Student: One glutamate on this target, a BadM/Rrf2 family transcriptional regulator, meets aromatic, aliphatic and charged side chains from a 94-residue minibinder.

The target sequence is: MQLNKFTDYALRLLMYVARPSDAPYTIAEIAKDLHVSQNHLVKVVHFMGKHKQEWIITIRGKGGGIRLNPEALNSNLGSIVRILQGDNQIVECNTPPCVLRSHCGLKGILDQALESFYQSLDQYTLGEVLQQSKSAPANSPIAFLQI

The starting binder is: QKKLSKEEIENRVKTYKIQIFYQVVVEFYPKNPKVKKEFLKIRKKSKSFDELYREFLKLPGVSNQAKFIEEQLPKAAKKYEKWILKHYKEKLKQ

Structure prediction before any mutation:
Amino acid sequence: MQLNKFTDYALRLLMYVARPSDAPYTIAEIAKDLHVSQNHLVKVVHFMGKHKQEWIITIRGKGGGIRLNPEALNSNLGSIVRILQGDNQIVECNTPPCVLRSHCGLKGILDQALESFYQSLDQYTLGEVLQQSKSAPANSPIAFLQI
Amino acid sequence: QKKLSKEEIENRVKTYKIQIFYQVVVEFYPKNPKVKKEFLKIRKKSKSFDELYREFLKLPGVSNQAKFIEEQLPKAAKKYEKWILKHYKEKLKQ
């Protein structure tokens, strides 16, 4: 199973903009560093700026760009992926209607597997993922705490 | 470039503080697996980061280090704020 391109780019965007910076990140800068289409990133940023302001903050005008909303760090990973995938079902049984819809055991099994996938991701916040991925900036003068 | 607004500095410091918090949380997981289980419970019921932070410090296996965490986390956040201000001033000279 593979995440769609929109989800993949959106997750990369969130991981990228979580990095410390002295200015908001531009879409061109992000596209260049992630090696992704600027046109696809524009669609992702538009979606998040319109519908997911709890994830990113968009700053318009000269010197503007994108920064992480701090609240994004507290979001469950599974919740983020569910929203970005935009599809709540593995199989479409209602459009067009499937003759097996009332008794389709396969759909039920697949829906349960998909829910288990999201529940597994819900064990992590974005903040936890960033720490386990260990993407700390190499040039940061501030050491992270050790316990 | 632009002068950093108070709001931009506050946003960056808040982001860093939450990142350090999650660094601390993750450090407990291999040492005490019960902390991960209990952390999931308090995440579900906490309505704010401040509540989550306070409840985390009360957890069994964490509470014996709560004073250390409460002392070090604000210091790290303040060091980061000073670093932002110094770094930004140095960029303006260029």
């Amino acid at each position: 199973m593979q995440l769609n391109k929109f989800t993949d780019y959106a997750l990369r965007l969130l991981m990228y903009v979580a990095r410390p910076s002295d200015a908001p990140y531009t879409i061109a800068e992000i596209a260049k560093d992630l090696h992704v289409s600027q046109n696809h990133l524009v669609k992702v940023v538009h979606f998040m700026g319109k519908h997911k302001q709890e994830w990113i903050i968009t700053i318009r005008g000269k010197g503007g760009g994108i920064r992480l909303n701090p609240e994004a760090l507290n979001s469950n990973l599974g919740s983020i992926v569910r929203i970005l995938q935009g599809d709540n079902q593995i199989v479409e049984c209602n459009t067009p209607p499937c003759v097996l819809r009332s008794h389709c055991g396969l759909k039920g099994i697949l829906d349960q597997a998909l829910e288990s996938f999201y529940q597994s991701l819900d064990q992590y916040t974005l903040g936890e993922v960033l720490q386990q991925s260990k993407s700390a900036p190499a040039n940061s003068p501030i050491a992270f705490l050790q316990i | 470039q632009k002068k950093l607004s108070k709001e931009e500095i506050e946003n960056r410091v808040k982001t860093y503080k939450i990142q350090i918090f999650y660094q601390v949380v993750v450090e407990f997981y291999p040492k005490n697996p019960k902390v991960k289980k209990e952390f999931l419970k308090i995440r579900k019921k906490s309505k704010s980061f401040d509540e989550l932070y306070r409840e985390f410090l009360k957890l069994p296996g964490v509470s014996n280090q709560a004073k250390f965490i409460e002392e070090q986390l604000p210091k790290a956040a303040k060091k980061y704020e000073k670093w932002i201000l110094k770094h930004y001033k140095e960029k303006l000279k260029q």

How should I read the comparisons?

Tutor: As predictions: the structures and every shift in binding are computed, with no measurement behind them. Your glutamate is the target's E128. Each round changes the reference, the best binder so far.

Student: What does K14M do in the binder's first helix?

Tutor: K14 rests against target P70 and forms a salt bridge with E71. The variant ranks lower, with no reliable pose. Methionine is long but uncharged, so losing the bridge is a likely cause.

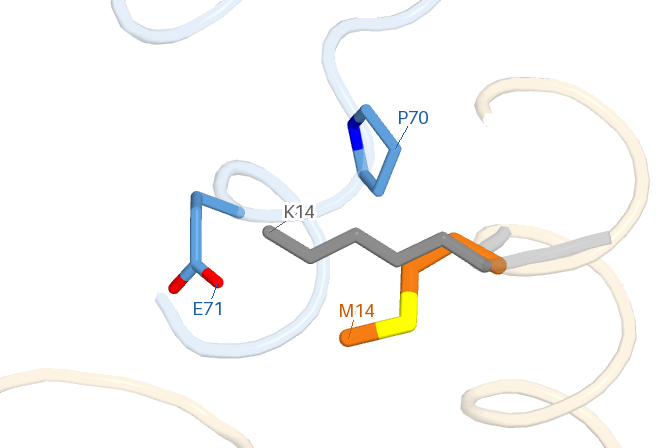
K14M beside target P70 and E71, with the old side chain gray, the new one orange and target residues blue. The close-ups each come from a single predicted structure, whose polar contacts are dashed; the description keeps to bonds found in a majority of the models.

Student: And R43K, in helix 2?

Tutor: R43 hydrogen-bonds to target N76 and the backbone of D122 and Q123, lies against T125 and pairs with E128. Lysine is predicted to weaken binding greatly, and its placement is uncertain. Charge alone seems insufficient: arginine's broad guanidinium group can reach more partners at once.

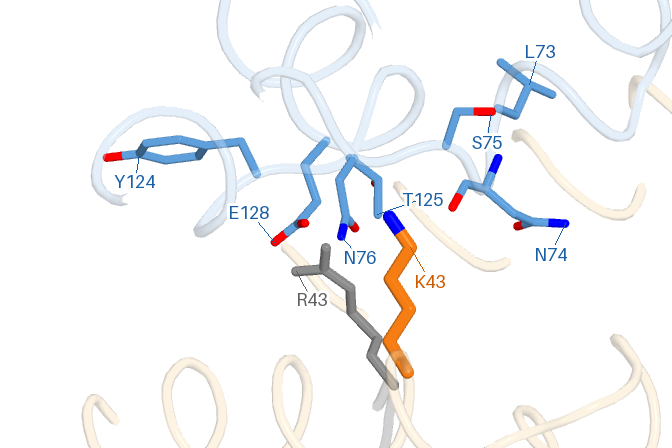
R43K overlaid on the reference pose, near target N76, T125 and E128.

Student: What about Y22V, in helix 1?

Tutor: Y22 lies across target L73, T125, G127 and E128 and hydrogen-bonds to N74. Valine ranks far lower. No dependable pose emerges, but such a short, nonpolar side chain probably cannot span that surface or replace the bond.

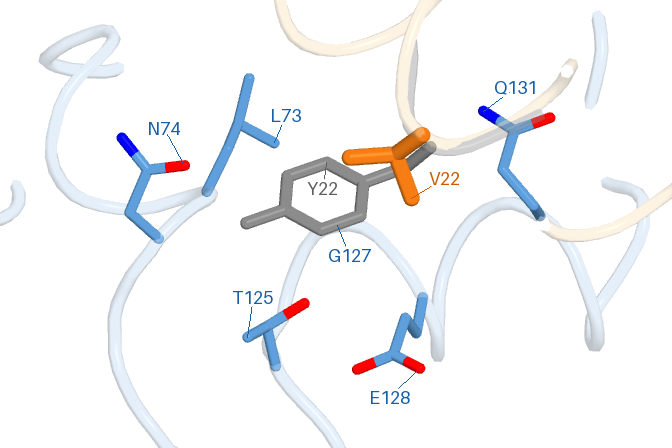
Y22V overlaid on the reference pose, among target L73, N74, T125 and E128.

Student: How does Y29F/Y80H fare?

Tutor: Y29 in helix 1 touches and hydrogen-bonds to target E128, while Y80 in helix 4 grazes P20. Predicted binding weakens sharply, leaving the new contacts unclear. Phenylalanine's missing hydroxyl may matter, though the histidine could contribute too.

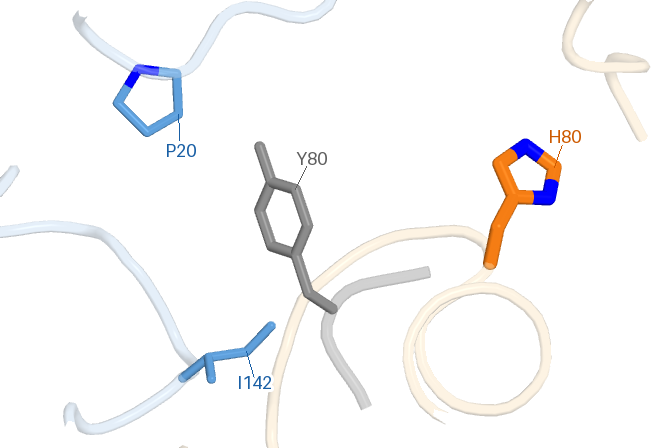
Y80H overlaid on the reference pose, near target P20 and I142.

Student: What happens with L4H/F39K/L73V?

Tutor: L4 in helix 1 brushes target D22, F39 in helix 2 brushes E128, and the binder's own L73, in helix 4, has no lasting target contact. This variant ranks far lower and cannot be placed reliably. Such faint contacts do not explain the loss.

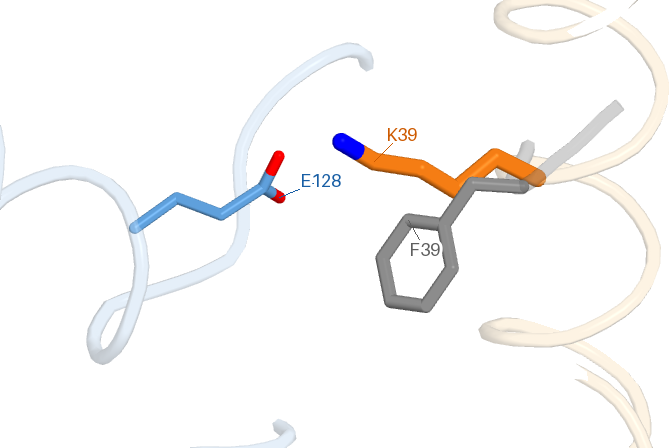
F39K overlaid on the reference pose, beside target E128.

Student: And I18L/F68R?

Tutor: I18 in helix 1 sits against target P70 and L73, and F68 in helix 4 just reaches Q146. The pair is predicted to weaken binding substantially, with no settled pose. Leucine's different branching might fit that nonpolar patch poorly, but its effect cannot be separated from the arginine's.

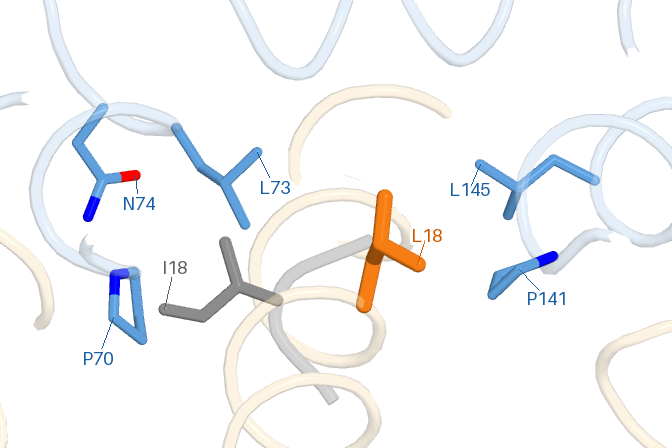
I18L with target P70, L73 and N74.

Student: Where does K14V/Q23V/F39R land?

Tutor: K14 contacts target P70 and E71, Q23 in helix 1 leans on Q131, and F39 skims E128. It lands far lower in the ranking, without a trustworthy pose. Losing the E71 salt bridge again may be part of the cost.

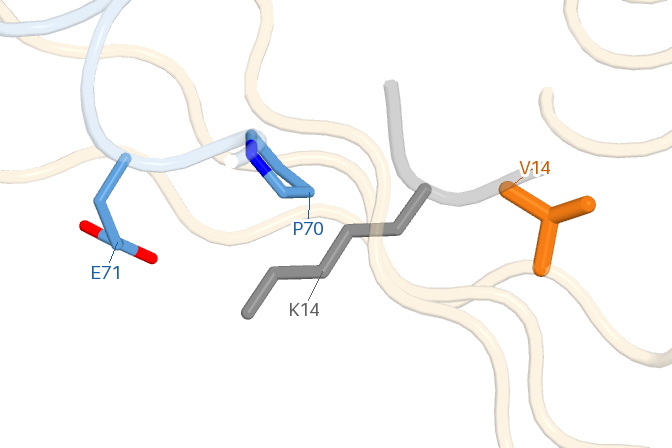
K14V overlaid on the reference pose, beside target P70 and E71.

Student: What does Q23G do alone?

Tutor: It removes the side chain resting on target Q131 and is predicted to weaken binding. The new arrangement is uncertain. Glycine offers little packing surface and tends to loosen helices, either of which could account for this.

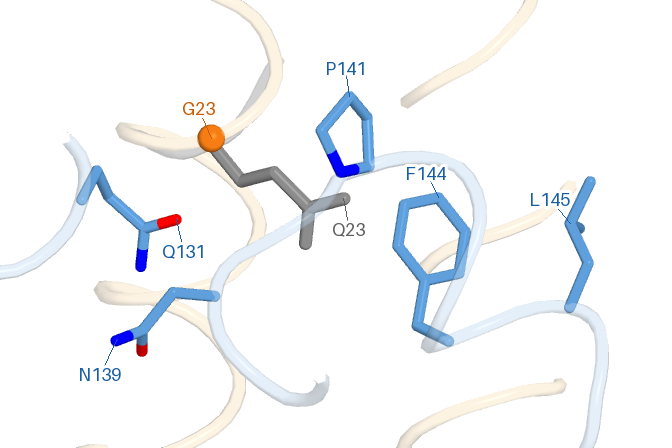
Q23G near target Q131, F144 and L145.

Student: How about Y16L/Y22Q?

Tutor: Y16 in helix 1 touches target I142, and Y22 covers the patch around N74 and G127. The variant ranks far lower and has no clear pose. That fits a need for the ring at binder position 22, as valine suggests, although Y16L may share the blame.

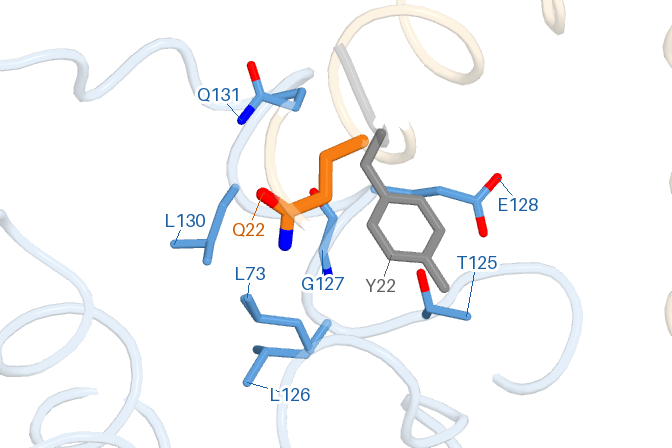
Y22Q overlaid on the reference pose, among target L73, T125, G127 and E128.

Student: What comes of H87K, in helix 4?

Tutor: H87 rests against target D22. Lysine is predicted to strengthen binding, so this variant replaces the starting binder as the reference. K87 still touches D22, and its more dependable positive charge probably suits that aspartate. Elsewhere, binder R12 and Y80 gain packing against target A23 and P20 respectively, and binder F49's backbone hydrogen-bonds to E71.

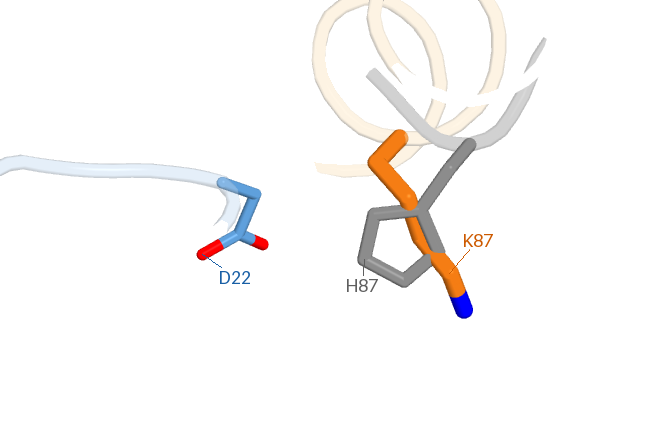
H87K beside target D22.

Student: With K87 in place, what does Q23K/A76M/W83F do?

Tutor: Here Q23 touches target Q131 and hydrogen-bonds to the L145 backbone. In helix 4, A76 has no steady partner, while W83 lies against target S21 and P141. The combination ranks far higher and becomes the reference.

K23 stretches along target Q131, L145 and I147 and hydrogen-bonds to the I147 backbone. M76 grazes I147, and F83 makes no lasting contact. Binder N11 gains packing on target P70, and R12 pairs with D22 and leans on R67, while some packing by binder E8, R12 and Y29 is lost. Lysine's reach toward the target's tail may help, but no single change can take the credit.

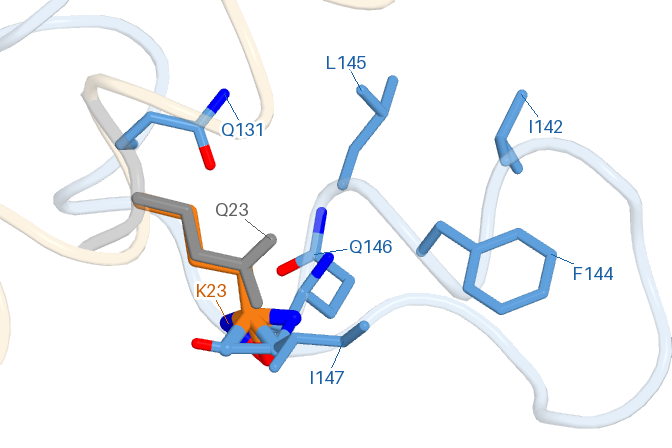
Q23K with target Q131, L145 and I147.

Student: And I18V/Y22I/R43L?

Tutor: I18 meets target P70 and L73; Y22 meets N74, T125, G127 and E128; and R43 links N76, D122, T125 and E128. Binding is predicted to weaken greatly, and no reliable pose remains. Aliphatic side chains cannot supply the polar bonds of Y22 and R43, a plausible cost given the single changes at those positions.

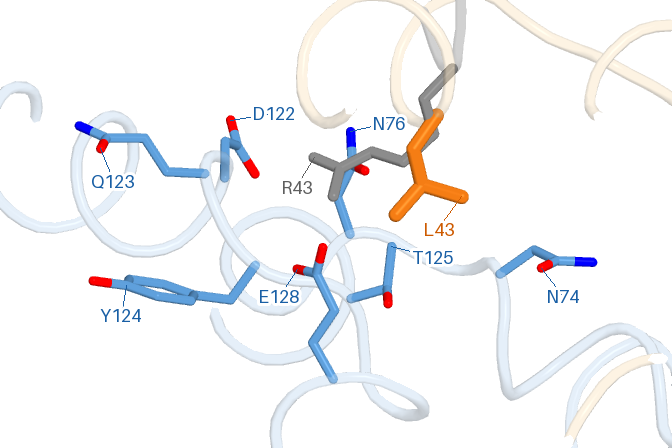
R43L overlaid on the reference pose, near target N76, D122, T125 and E128.

Student: What about I20L/Y29L/S48A?

Tutor: I20 in helix 1 brushes target L145, Y29 hydrogen-bonds to E128, and S48, in a loop, lightly touches E71 and N74. This ranks far lower, with its placement unresolved. As with Y29F, the hydroxyl facing E128 disappears, which is suggestive, but neither round isolates it.

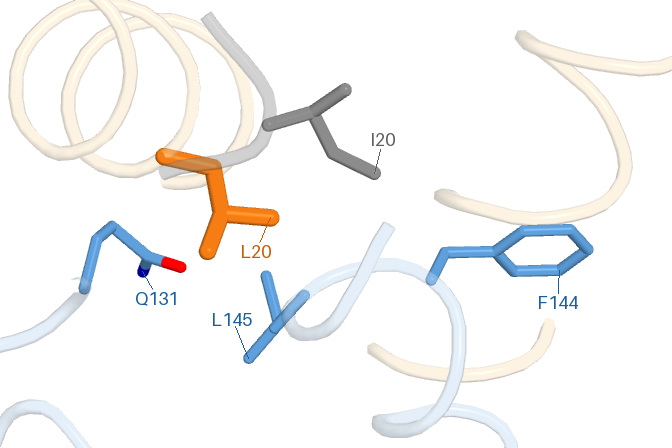
I20L overlaid on the reference pose, near target Q131, F144 and L145.

Student: How does E8D/V24F, both in helix 1, compare?

Tutor: E8 forms a salt bridge with target R67, and V24 has no steady contact in this reference. The pair ranks higher and is carried forward. D8 keeps the bridge with a shorter side chain, while F24 finds no regular partner. Binder R12 adds packing and a backbone hydrogen bond at target D22, Y22 regains target L73, and F49 loses its bond to E71. A subtle resettling might help, but the contacts give no clear explanation.

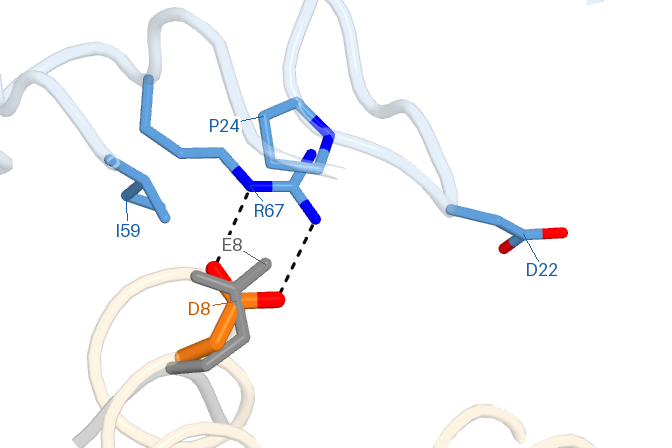
E8D with target D22, I59 and R67.

Student: What does K23V/F39N/L40N do?

Tutor: K23 now rests on target Q131, while F39 and L40 in helix 2 lie against E128 and Q123 respectively. Predicted binding is much weaker, and the new contacts are uncertain. Shortening the lysine and making both helix 2 residues polar probably sacrifices packing, though their shares are unknown.

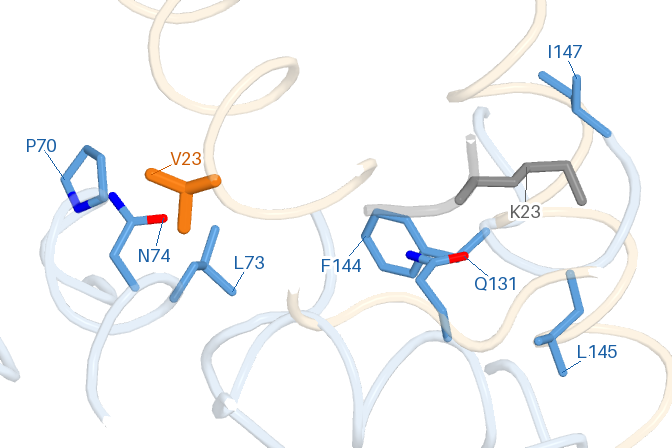
K23V overlaid on the reference pose, near target Q131, L145 and I147.

Student: And N11Y/V26Q, in helix 1?

Tutor: N11 touches target P70, and V26 sits against E128 and Q131. The variant ranks far lower. Y11 spreads over target R67, L68 and P70 and hydrogen-bonds to the L68 backbone, while Q26 touches E128 and bonds to its backbone. However, the binder shifts: F49 recovers its bond to target E71, but R12 loses its packing and backbone bond at D22. The larger side chains may gain their contacts at the expense of the overall fit.

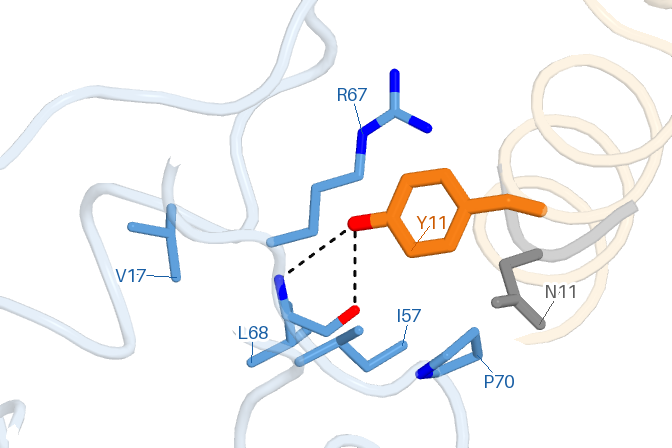
N11Y with target R67, L68 and P70.

Student: Which design ranks highest overall?

Tutor: The one carrying E8D/Q23K/V24F/A76M/W83F/H87K. It ranks far higher than the start, and its interface is predicted with confidence.

Its sequence is: QKKLSKEDIENRVKTYKIQIFYKFVVEFYPKNPKVKKEFLKIRKKSKSFDELYREFLKLPGVSNQAKFIEEQLPKMAKKYEKFILKKYKEKLKQ

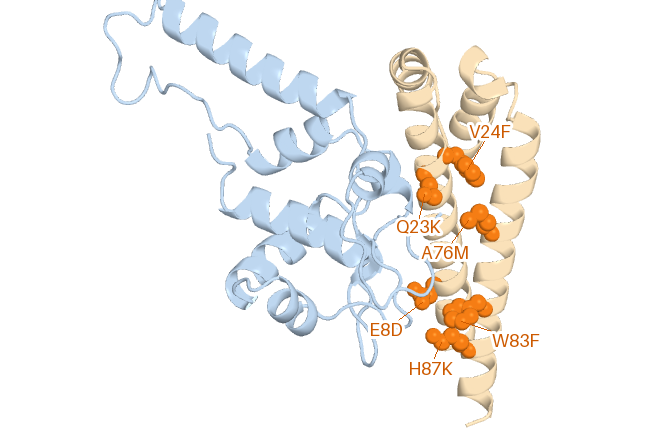
The whole final complex, target pale blue and binder pale orange, with side chains that differ from the start as orange spheres.

Student: So what does this target want from a binder?

Tutor: The predictions favor tyrosine at binder position 22 and arginine at 43, combining packing and polar bonds around the target's T125 and E128. Single changes support both most clearly. Binder Y29, V26, F39 and L40 surround that patch, and I18 covers target P70 and L73, though the evidence for these comes only from combined changes.

They also favor complementary charges: K14 facing target E71, K87 and R12 facing D22, and an acidic residue at 8 facing R67. Position 23 appears to suit a long side chain lying along target Q131.

They argue against shrinking Y22, swapping R43 even for lysine, neutralizing K14 or putting glycine at 23. They also suggest caution with added bulk at 11 and 26, where new contacts come with a shifted pose and much weaker predicted binding.